Binder design against NAD(P)H-dependent oxidoreductase subunit E

Target, a bacterial protein or one domain of it: MINENTRKTIERFIRKFPCRDSALVPSLSLIQRENGYVSEADMEELAKILRLSEARIFSVASFYTILSLKPIGKYHIQVCSNVVCSLLDGYPLVDYIAKILGIREGETTPDGMFSLASVECLGSCGYAPALQINMEHYENLTYERIEEIVEMLRSGEVWK

Starting minibinder: SAEAMSALGLELAQEIAALAMAFADEPDIIELLSEDVRNILQAVSDRNLRELASQFRDGAARSSGTKKRVYQSFRQDALNQLERNRLARLHH

Modelled complex:
Amino acid sequence: MINENTRKTIERFIRKFPCRDSALVPSLSLIQRENGYVSEADMEELAKILRLSEARIFSVASFYTILSLKPIGKYHIQVCSNVVCSLLDGYPLVDYIAKILGIREGETTPDGMFSLASVECLGSCGYAPALQINMEHYENLTYERIEEIVEMLRSGEVWK
Amino acid sequence: SAEAMSALGLELAQEIAALAMAFADEPDIIELLSEDVRNILQAVSDRNLRELASQFRDGAARSSGTKKRVYQSFRQDALNQLERNRLARLHH
Repeated sequence: MINENTRKTIERFIRKFPCRDSALVPSLSLIQRENGYVSEADMEELAKILRLSEARIFSVASFYTILSLKPIGKYHIQVCSNVVCSLLDGYPLVDYIAKILGIREGETTPDGMFSLASVECLGSCGYAPALQINMEHYENLTYERIEEIVEMLRSGEVWK
Repeated sequence: SAEAMSALGLELAQEIAALAMAFADEPDIIELLSEDVRNILQAVSDRNLRELASQFRDGAARSSGTKKRVYQSFRQDALNQLERNRLARLHH
């Protein structure tokens, strides 16, 4: 469900500028900010508000890869997709993290603790390998360090 | 396809810029829209980024005040993405 504040803002977009396509991406990003992800139900509701087809909404949402179309985990891990930033000992960092979490890229662990995504450059190329967890940057990573971080987060310890 | 993704990104960036003109005096809305533009530009080809930069330059020339500044900012975002793309190619 799209919450009341987000709905009010979307209605302002439509009222002030009636080209409904213009409000599509901003509306999706507002839903993302409020809910942490954009559900199928949210997209169906948005299609009614904007008077756009559901197919148009889904196409744009799928294109806009920063959006999470699934519930994200308590700890959302983002790995840079740039080849220089994304390798550890010659192997893709995202593939290693997917293996230790038991999920694929774009998925959330069954316990809801971790989700994994690739994103465009985090601005940390000089400190590769790097990743971001809930807006915290982790740089100069090793396999051992990554495992330590994951284990500490699973146990509920505060990590810095 | 990469071409189809770039064409959609071009269209979406143009649509957001149009919306931004209606909200040019609202900094919180402009910040939201600017973040969306920067994210979309990551999927846009160099050719279409140059086209956007040219369109935003022309929009700025037709505008004054906050609308002009918003167009100038969007143009700079397109130019920054072109530079990021150039640097990424140097690493490959």

Every structure and binding outcome here is computed, and none has been measured.

The first variant puts isoleucine in place of the binder's His91, which packs against target Val84 from helix 4. Its predicted binding is on par with that of the starting design, which remains the running best. Ile91 finds no steady partner, so the Val84 contact seems dispensable.

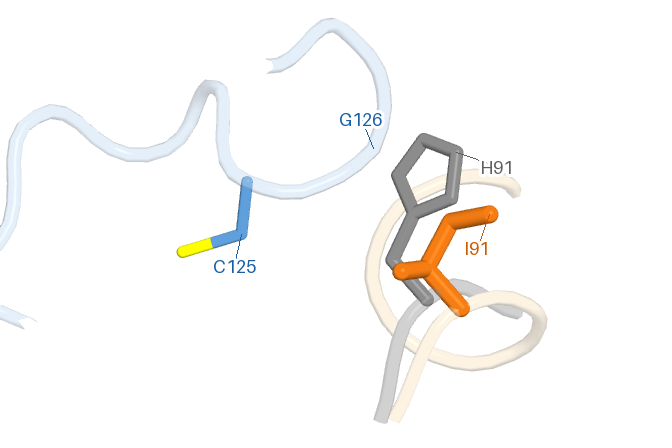
Isoleucine (orange) replaces His91 (gray) near target Cys125 and Gly126 (blue), with the old binder overlaid on the new pose. Each close-up shows one of several predicted models, with close polar atoms joined by dashes; the description keeps to bonds found in a majority of the models.

Next comes histidine in place of Met5, a helix 1 residue resting on target Phe63. The outcome is a predicted gain in binding, and this becomes the running best. His5 keeps the same partner, and its flat ring may suit the aromatic surface better than a flexible methionine does.

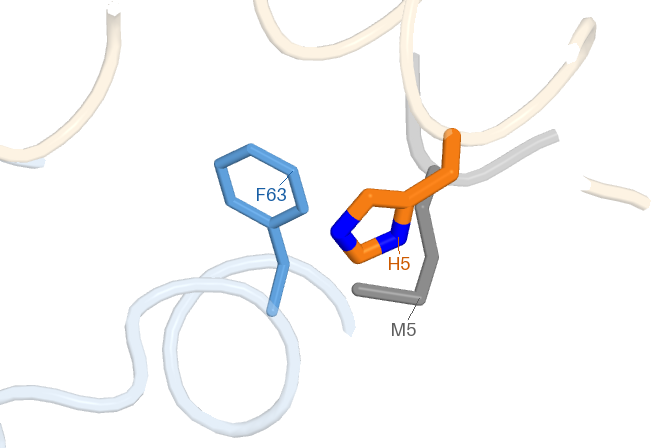
Histidine replaces Met5 beside target Phe63.

Two swaps come together: methionine in place of both Leu8, which lies against target Phe63, and Glu35, which forms a salt bridge from helix 2 to target Arg33. The pair strengthens modelled binding, and both are carried forward. Met8 stays on Phe63, while Met35 gives up the bridge and grazes target Tyr64. The bridge is evidently not essential, but neither swap can be credited alone.

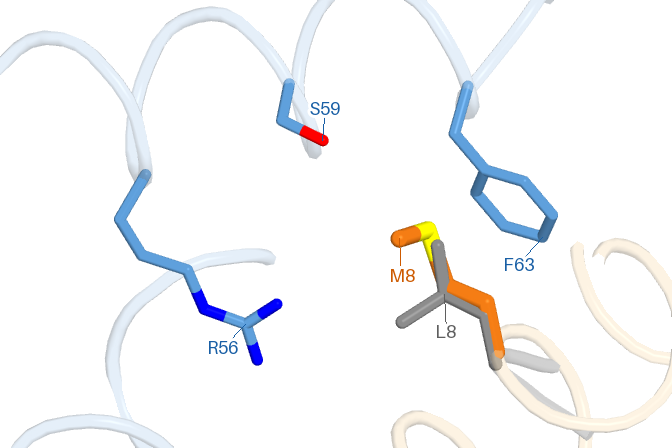
Methionine replaces Leu8 near target Arg56, Ser59 and Phe63.

Aspartate goes in place of Asn39, which hydrogen-bonds from helix 2 to target Tyr64 and packs against it and Ile66. Predicted binding is far weaker than that of the running best, so Asn39 stays. Asp39 keeps the packing but loses the hydrogen bond, and the binder's Glu15 loses one to target Ser22. Aspartate is about the same size, so the likely trouble is trading an amide donor for a charge beside nonpolar groups.

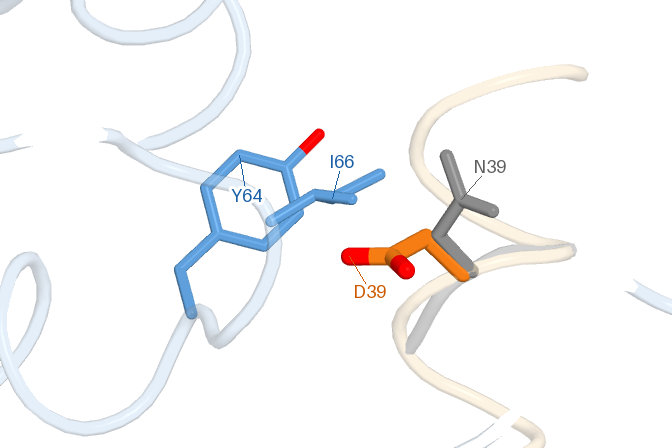
Aspartate replaces Asn39 by target Tyr64 and Ile66, with the old binder overlaid on the new pose.

The next variant has glycine in place of Ala18, which touches target Phe17, and valine in place of Leu32, which touches target Leu30. The outcome is no real change in computed binding, and neither is kept. Gly18 only brushes Phe17, while Val32 still reaches Leu30. Both sites appear to tolerate smaller residues, at least in combination.

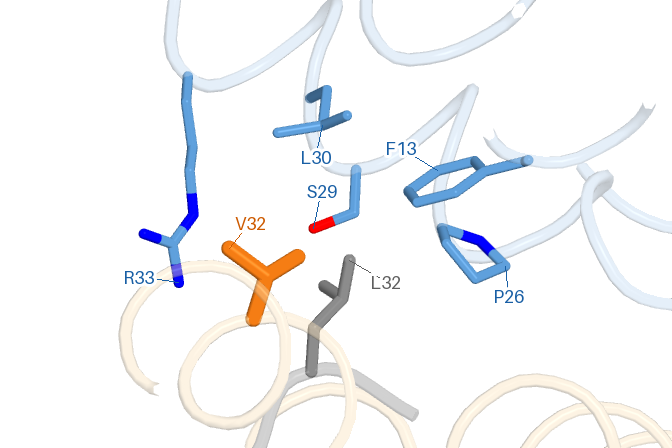
Valine replaces Leu32 near target Pro26, Ser29, Leu30 and Arg33.

Glutamine is then tried in place of Leu32, again the partner of target Leu30. This swap weakens predicted binding and is dropped. Gln32 still meets Leu30 and adds a hydrogen bond to the backbone of target Pro26, but the binder's Asp36 stops packing on target Tyr64. Since valine is tolerated, this site probably values nonpolar character over an extra hydrogen bond.

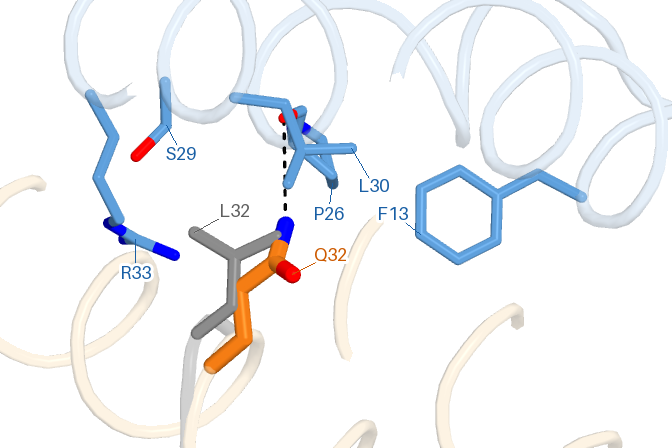
Glutamine replaces Leu32 near target Pro26, Ser29 and Leu30.

One variant combines glutamine in place of Glu11, which pairs with target Arg56 and starts out near the like charge of Asp21, with tyrosine in place of Leu33, which sits on target Pro26. Its modelled binding is far weaker than that of the running best, and it is set aside. No reliable pose emerges, so new contacts cannot be read. Losing the salt bridge or crowding Pro26 with a large ring could each be responsible.

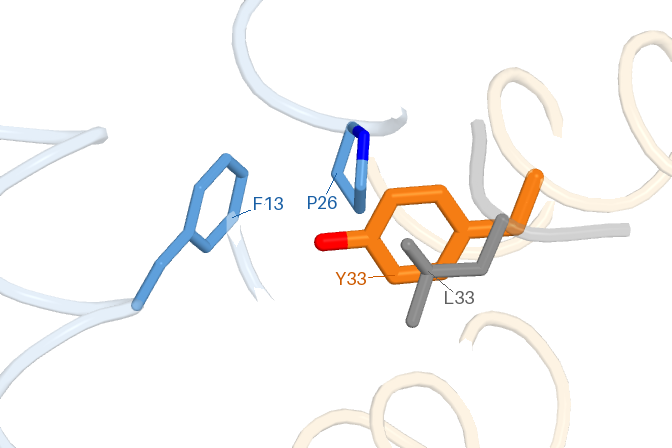
Tyrosine replaces Leu33 near target Phe13 and Pro26.

Histidine goes in place of Glu15, a helix 1 residue that packs on target Ser22 and makes hydrogen bonds with it, including through the backbone. The outcome is a gain in predicted binding, giving a new running best. His15 preserves those bonds and also packs against target Asp21, though the binder's Ile16 loses touch with target Pro26. Removing a negative charge near Asp21 while keeping the Ser22 bonds plausibly explains the gain.

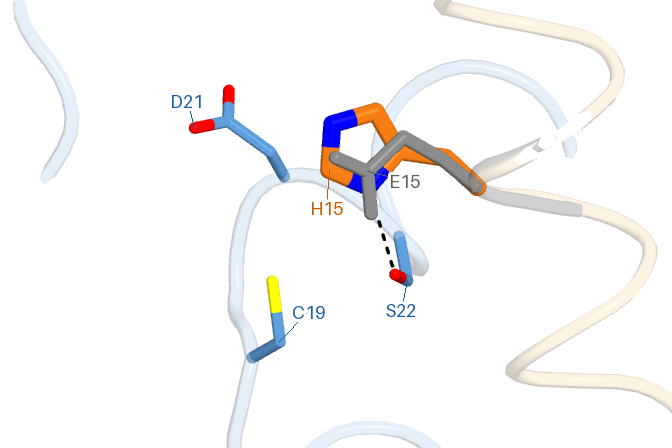
Histidine replaces Glu15 by target Cys19, Asp21 and Ser22, with the old binder overlaid on the new pose.

Next is glutamate in place of Met8, which leans on target Phe63. The swap is predicted to weaken binding, so methionine stays. Glu8 leaves Phe63 for a salt bridge with target Arg56, while the binder's Glu11 loses its own bridge to that arginine and Asp36 no longer packs on target Tyr64. The new ion pair seems merely to displace an existing one, at the price of nonpolar contact.

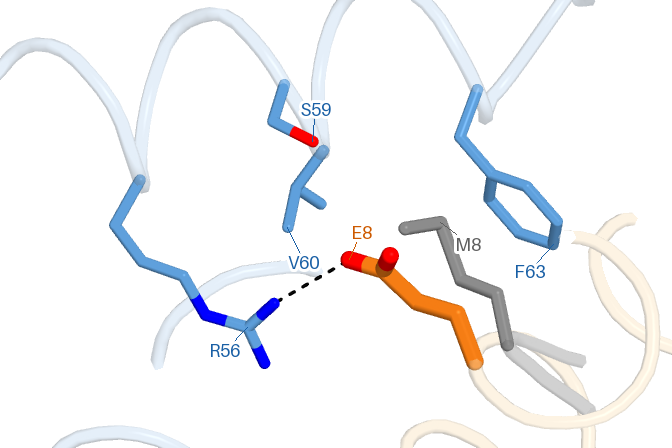
Glutamate replaces Met8 near target Arg56, Val60 and Phe63.

Proline goes in place of Asp36, which packs from helix 2 on target Val25 and Tyr64 and hydrogen-bonds to Ser29 and Tyr64. Computed binding is much weaker than that of the running best, and the swap is discarded. Pro36 retains the packing but cannot make those bonds. The binder's Met8 and Leu32 pick up target Val60 and Ser29, respectively, while its Ile40 loses Tyr64. The missing hydrogen bonds probably matter, and proline may also strain the helix.

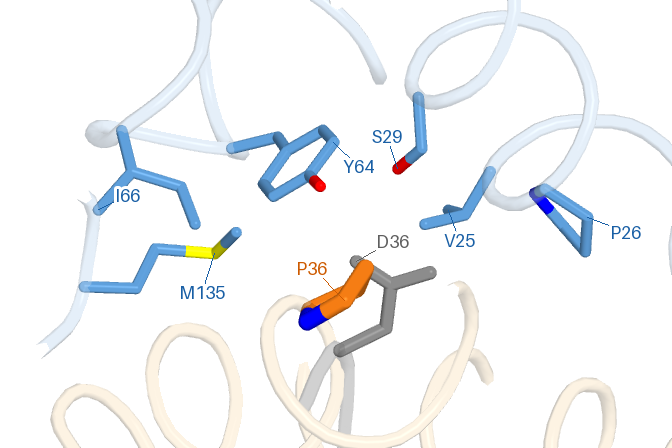
Proline replaces Asp36 among target Val25, Ser29 and Tyr64.

Leucine is tried in place of Gln42, a helix 2 residue that just skims target Leu122. The outcome is no real change in expected binding, and Gln42 stays. Leu42 does pack against Leu122, but this contact may be too peripheral to help.

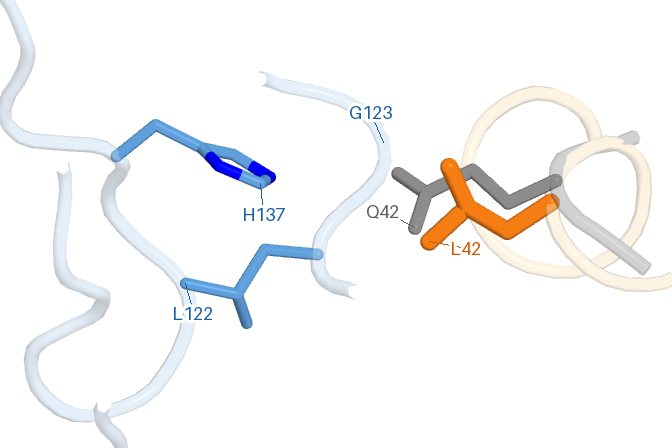
Leucine replaces Gln42 near target Leu122, Gly123 and His137.

Another pair puts proline in place of Glu26, a loop residue salt-bridged to target Arg12 and Lys16, and methionine in place of Leu33, which rests on the target's Pro26. Together they sharply weaken predicted binding, and neither is kept. The complex has no trustworthy pose. Proline removes the charge pairing and restricts the loop, which could explain the loss, but Leu33 also changes in the earlier variant without a reliable pose, so the cause remains open.

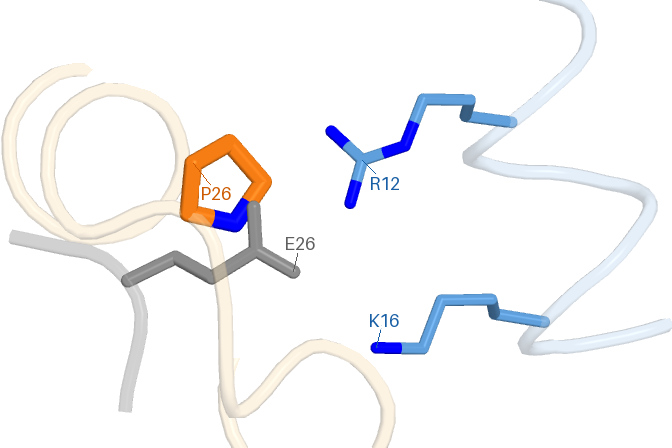
Proline replaces Glu26 near target Arg12 and Lys16, with the variant overlaid on the earlier design's pose.

Arginine goes in place of His15, which packs on target Asp21 and Ser22 and hydrogen-bonds to the latter. Predicted binding is level with that of the running best, so histidine stays. Arg15 gains a salt bridge to Asp21 but keeps only the backbone bond to Ser22 and approaches the positive target Arg56. The binder's Glu11 also nears Asp21, and its Leu19 loses target Pro26. Gains and costs appear to cancel.

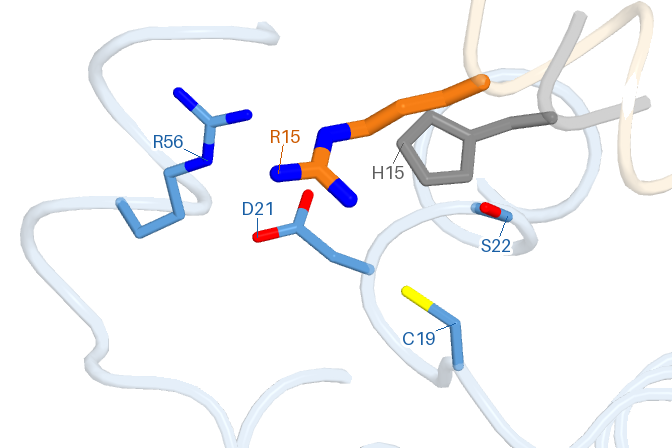
Arginine replaces His15 near target Asp21, Ser22 and Arg56.

Glutamate is tried in place of Asn39, the residue bonded to target Tyr64 and packed against it and Ile66. The outcome is a loss of modelled binding, and the swap is dropped. Glu39 keeps the packing but hydrogen-bonds to target Gln132 instead, while the binder's Asp36 and Ile40 both stop packing on Tyr64. Both acids tried here give up the Tyr64 bond, suggesting that a neutral amide suits this spot.

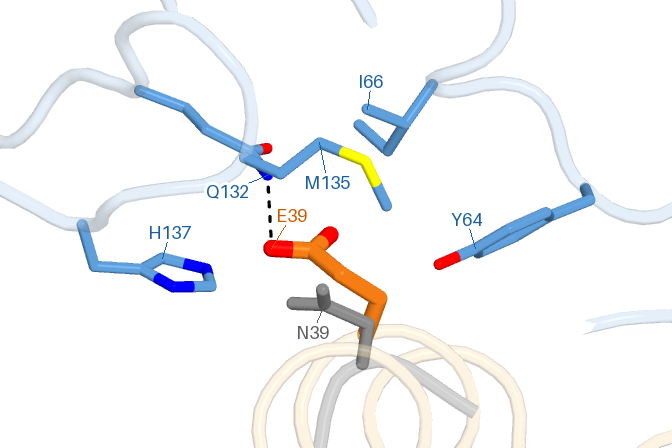
Glutamate replaces Asn39 near target Tyr64, Ile66 and Gln132.

Lysine goes in place of Gln81, a helix 4 residue with no lasting target contact. This leaves predicted binding as it is and is not carried forward. Lys81 only grazes target Gly123, probably too lightly to matter.

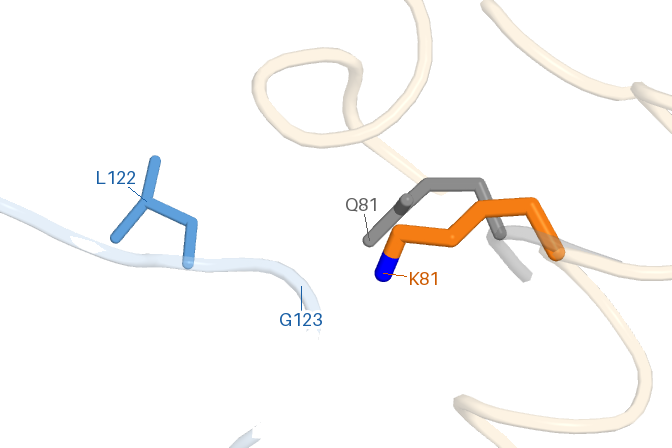
Lysine replaces Gln81 near target Leu122 and Gly123.

Methionine goes in place of Leu87, also on helix 4 and without a steady partner. Computed binding about matches that of the running best, which stands. Met87 makes no stable contact either, consistent with a position outside the interface.

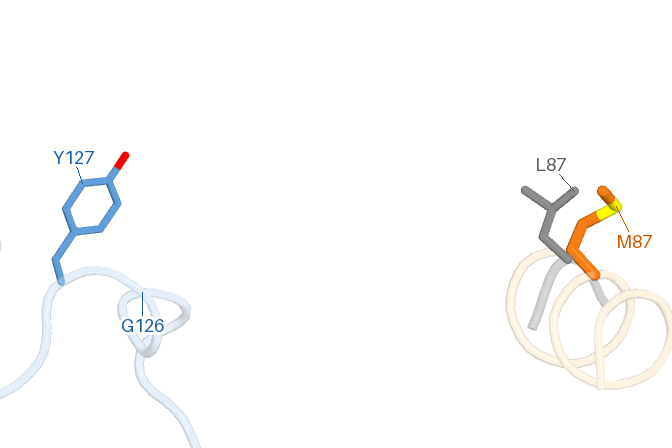
Methionine replaces Leu87 near target Gly126 and Tyr127.

Tryptophan is tried in place of Ile40, which packs from helix 2 against target Phe63 and Tyr64. The outcome is a large loss of predicted binding, and Ile40 stays. The pose shifts, with Trp40 hydrogen-bonding to target Ser29 and lying against Ile66 and Leu67. The binder's Met8 and Glu11 find new partners around target Tyr64, but its His5, Glu11 and Leu12 lose Phe63, Arg56 and Val60, respectively. The bulky ring probably cannot fit where isoleucine does and pushes the helices out of register.

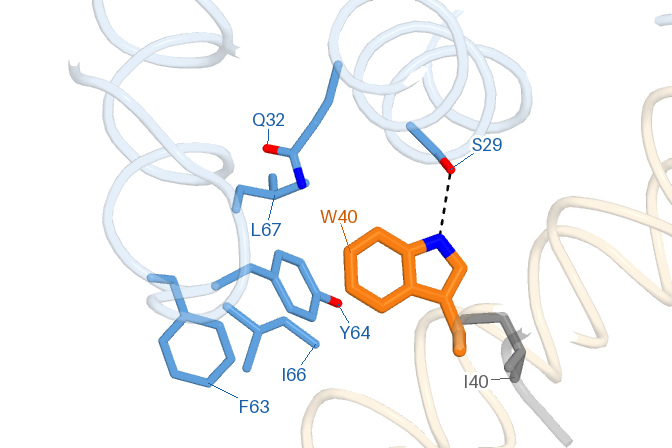
Tryptophan replaces Ile40 among target Ser29, Phe63, Tyr64, Ile66 and Leu67.

The best design overall carries His5, Met8, His15 and Met35, the last now packing on target Met135. It has a confidently modelled interface and is predicted to bind far better than the start.

Final sequence: SAEAHSAMGLELAQHIAALAMAFADEPDIIELLSMDVRNILQAVSDRNLRELASQFRDGAARSSGTKKRVYQSFRQDALNQLERNRLARLHH

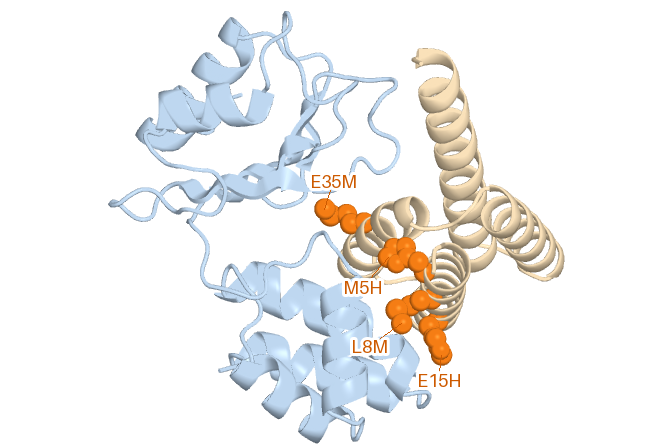
The final complex shows the target in pale blue, the binder in pale orange and the changed side chains as orange spheres.

The predictions favor a binder whose first two helices cover the target's nonpolar patches. Binder His5, Met8, Leu12, Ile40 and Ala43 gather around target Phe63, while Leu19, Phe23, Ile29 and Leu33 cover the stretch formed by target Phe13, Phe17 and Pro26. Many of these are never varied alone, so their importance is inferred from contacts. Position 5 prefers histidine to methionine, positions 8 and 32 favor nonpolar side chains, and position 40 favors compact isoleucine.

Among polar contacts, the predictions favor Asp36 bonding to target Ser29 and Tyr64, Asn39 bonding to Tyr64, and histidine or arginine over glutamate at position 15, near target Asp21. Keeping the salt bridges of binder Glu11 and Glu26 is prudent, though neither is tested separately. They argue against acids at 8 and 39, glutamine at 32, proline at 36 and tryptophan at 40, and show little reward for the swaps tried at position 42 or on helix 4.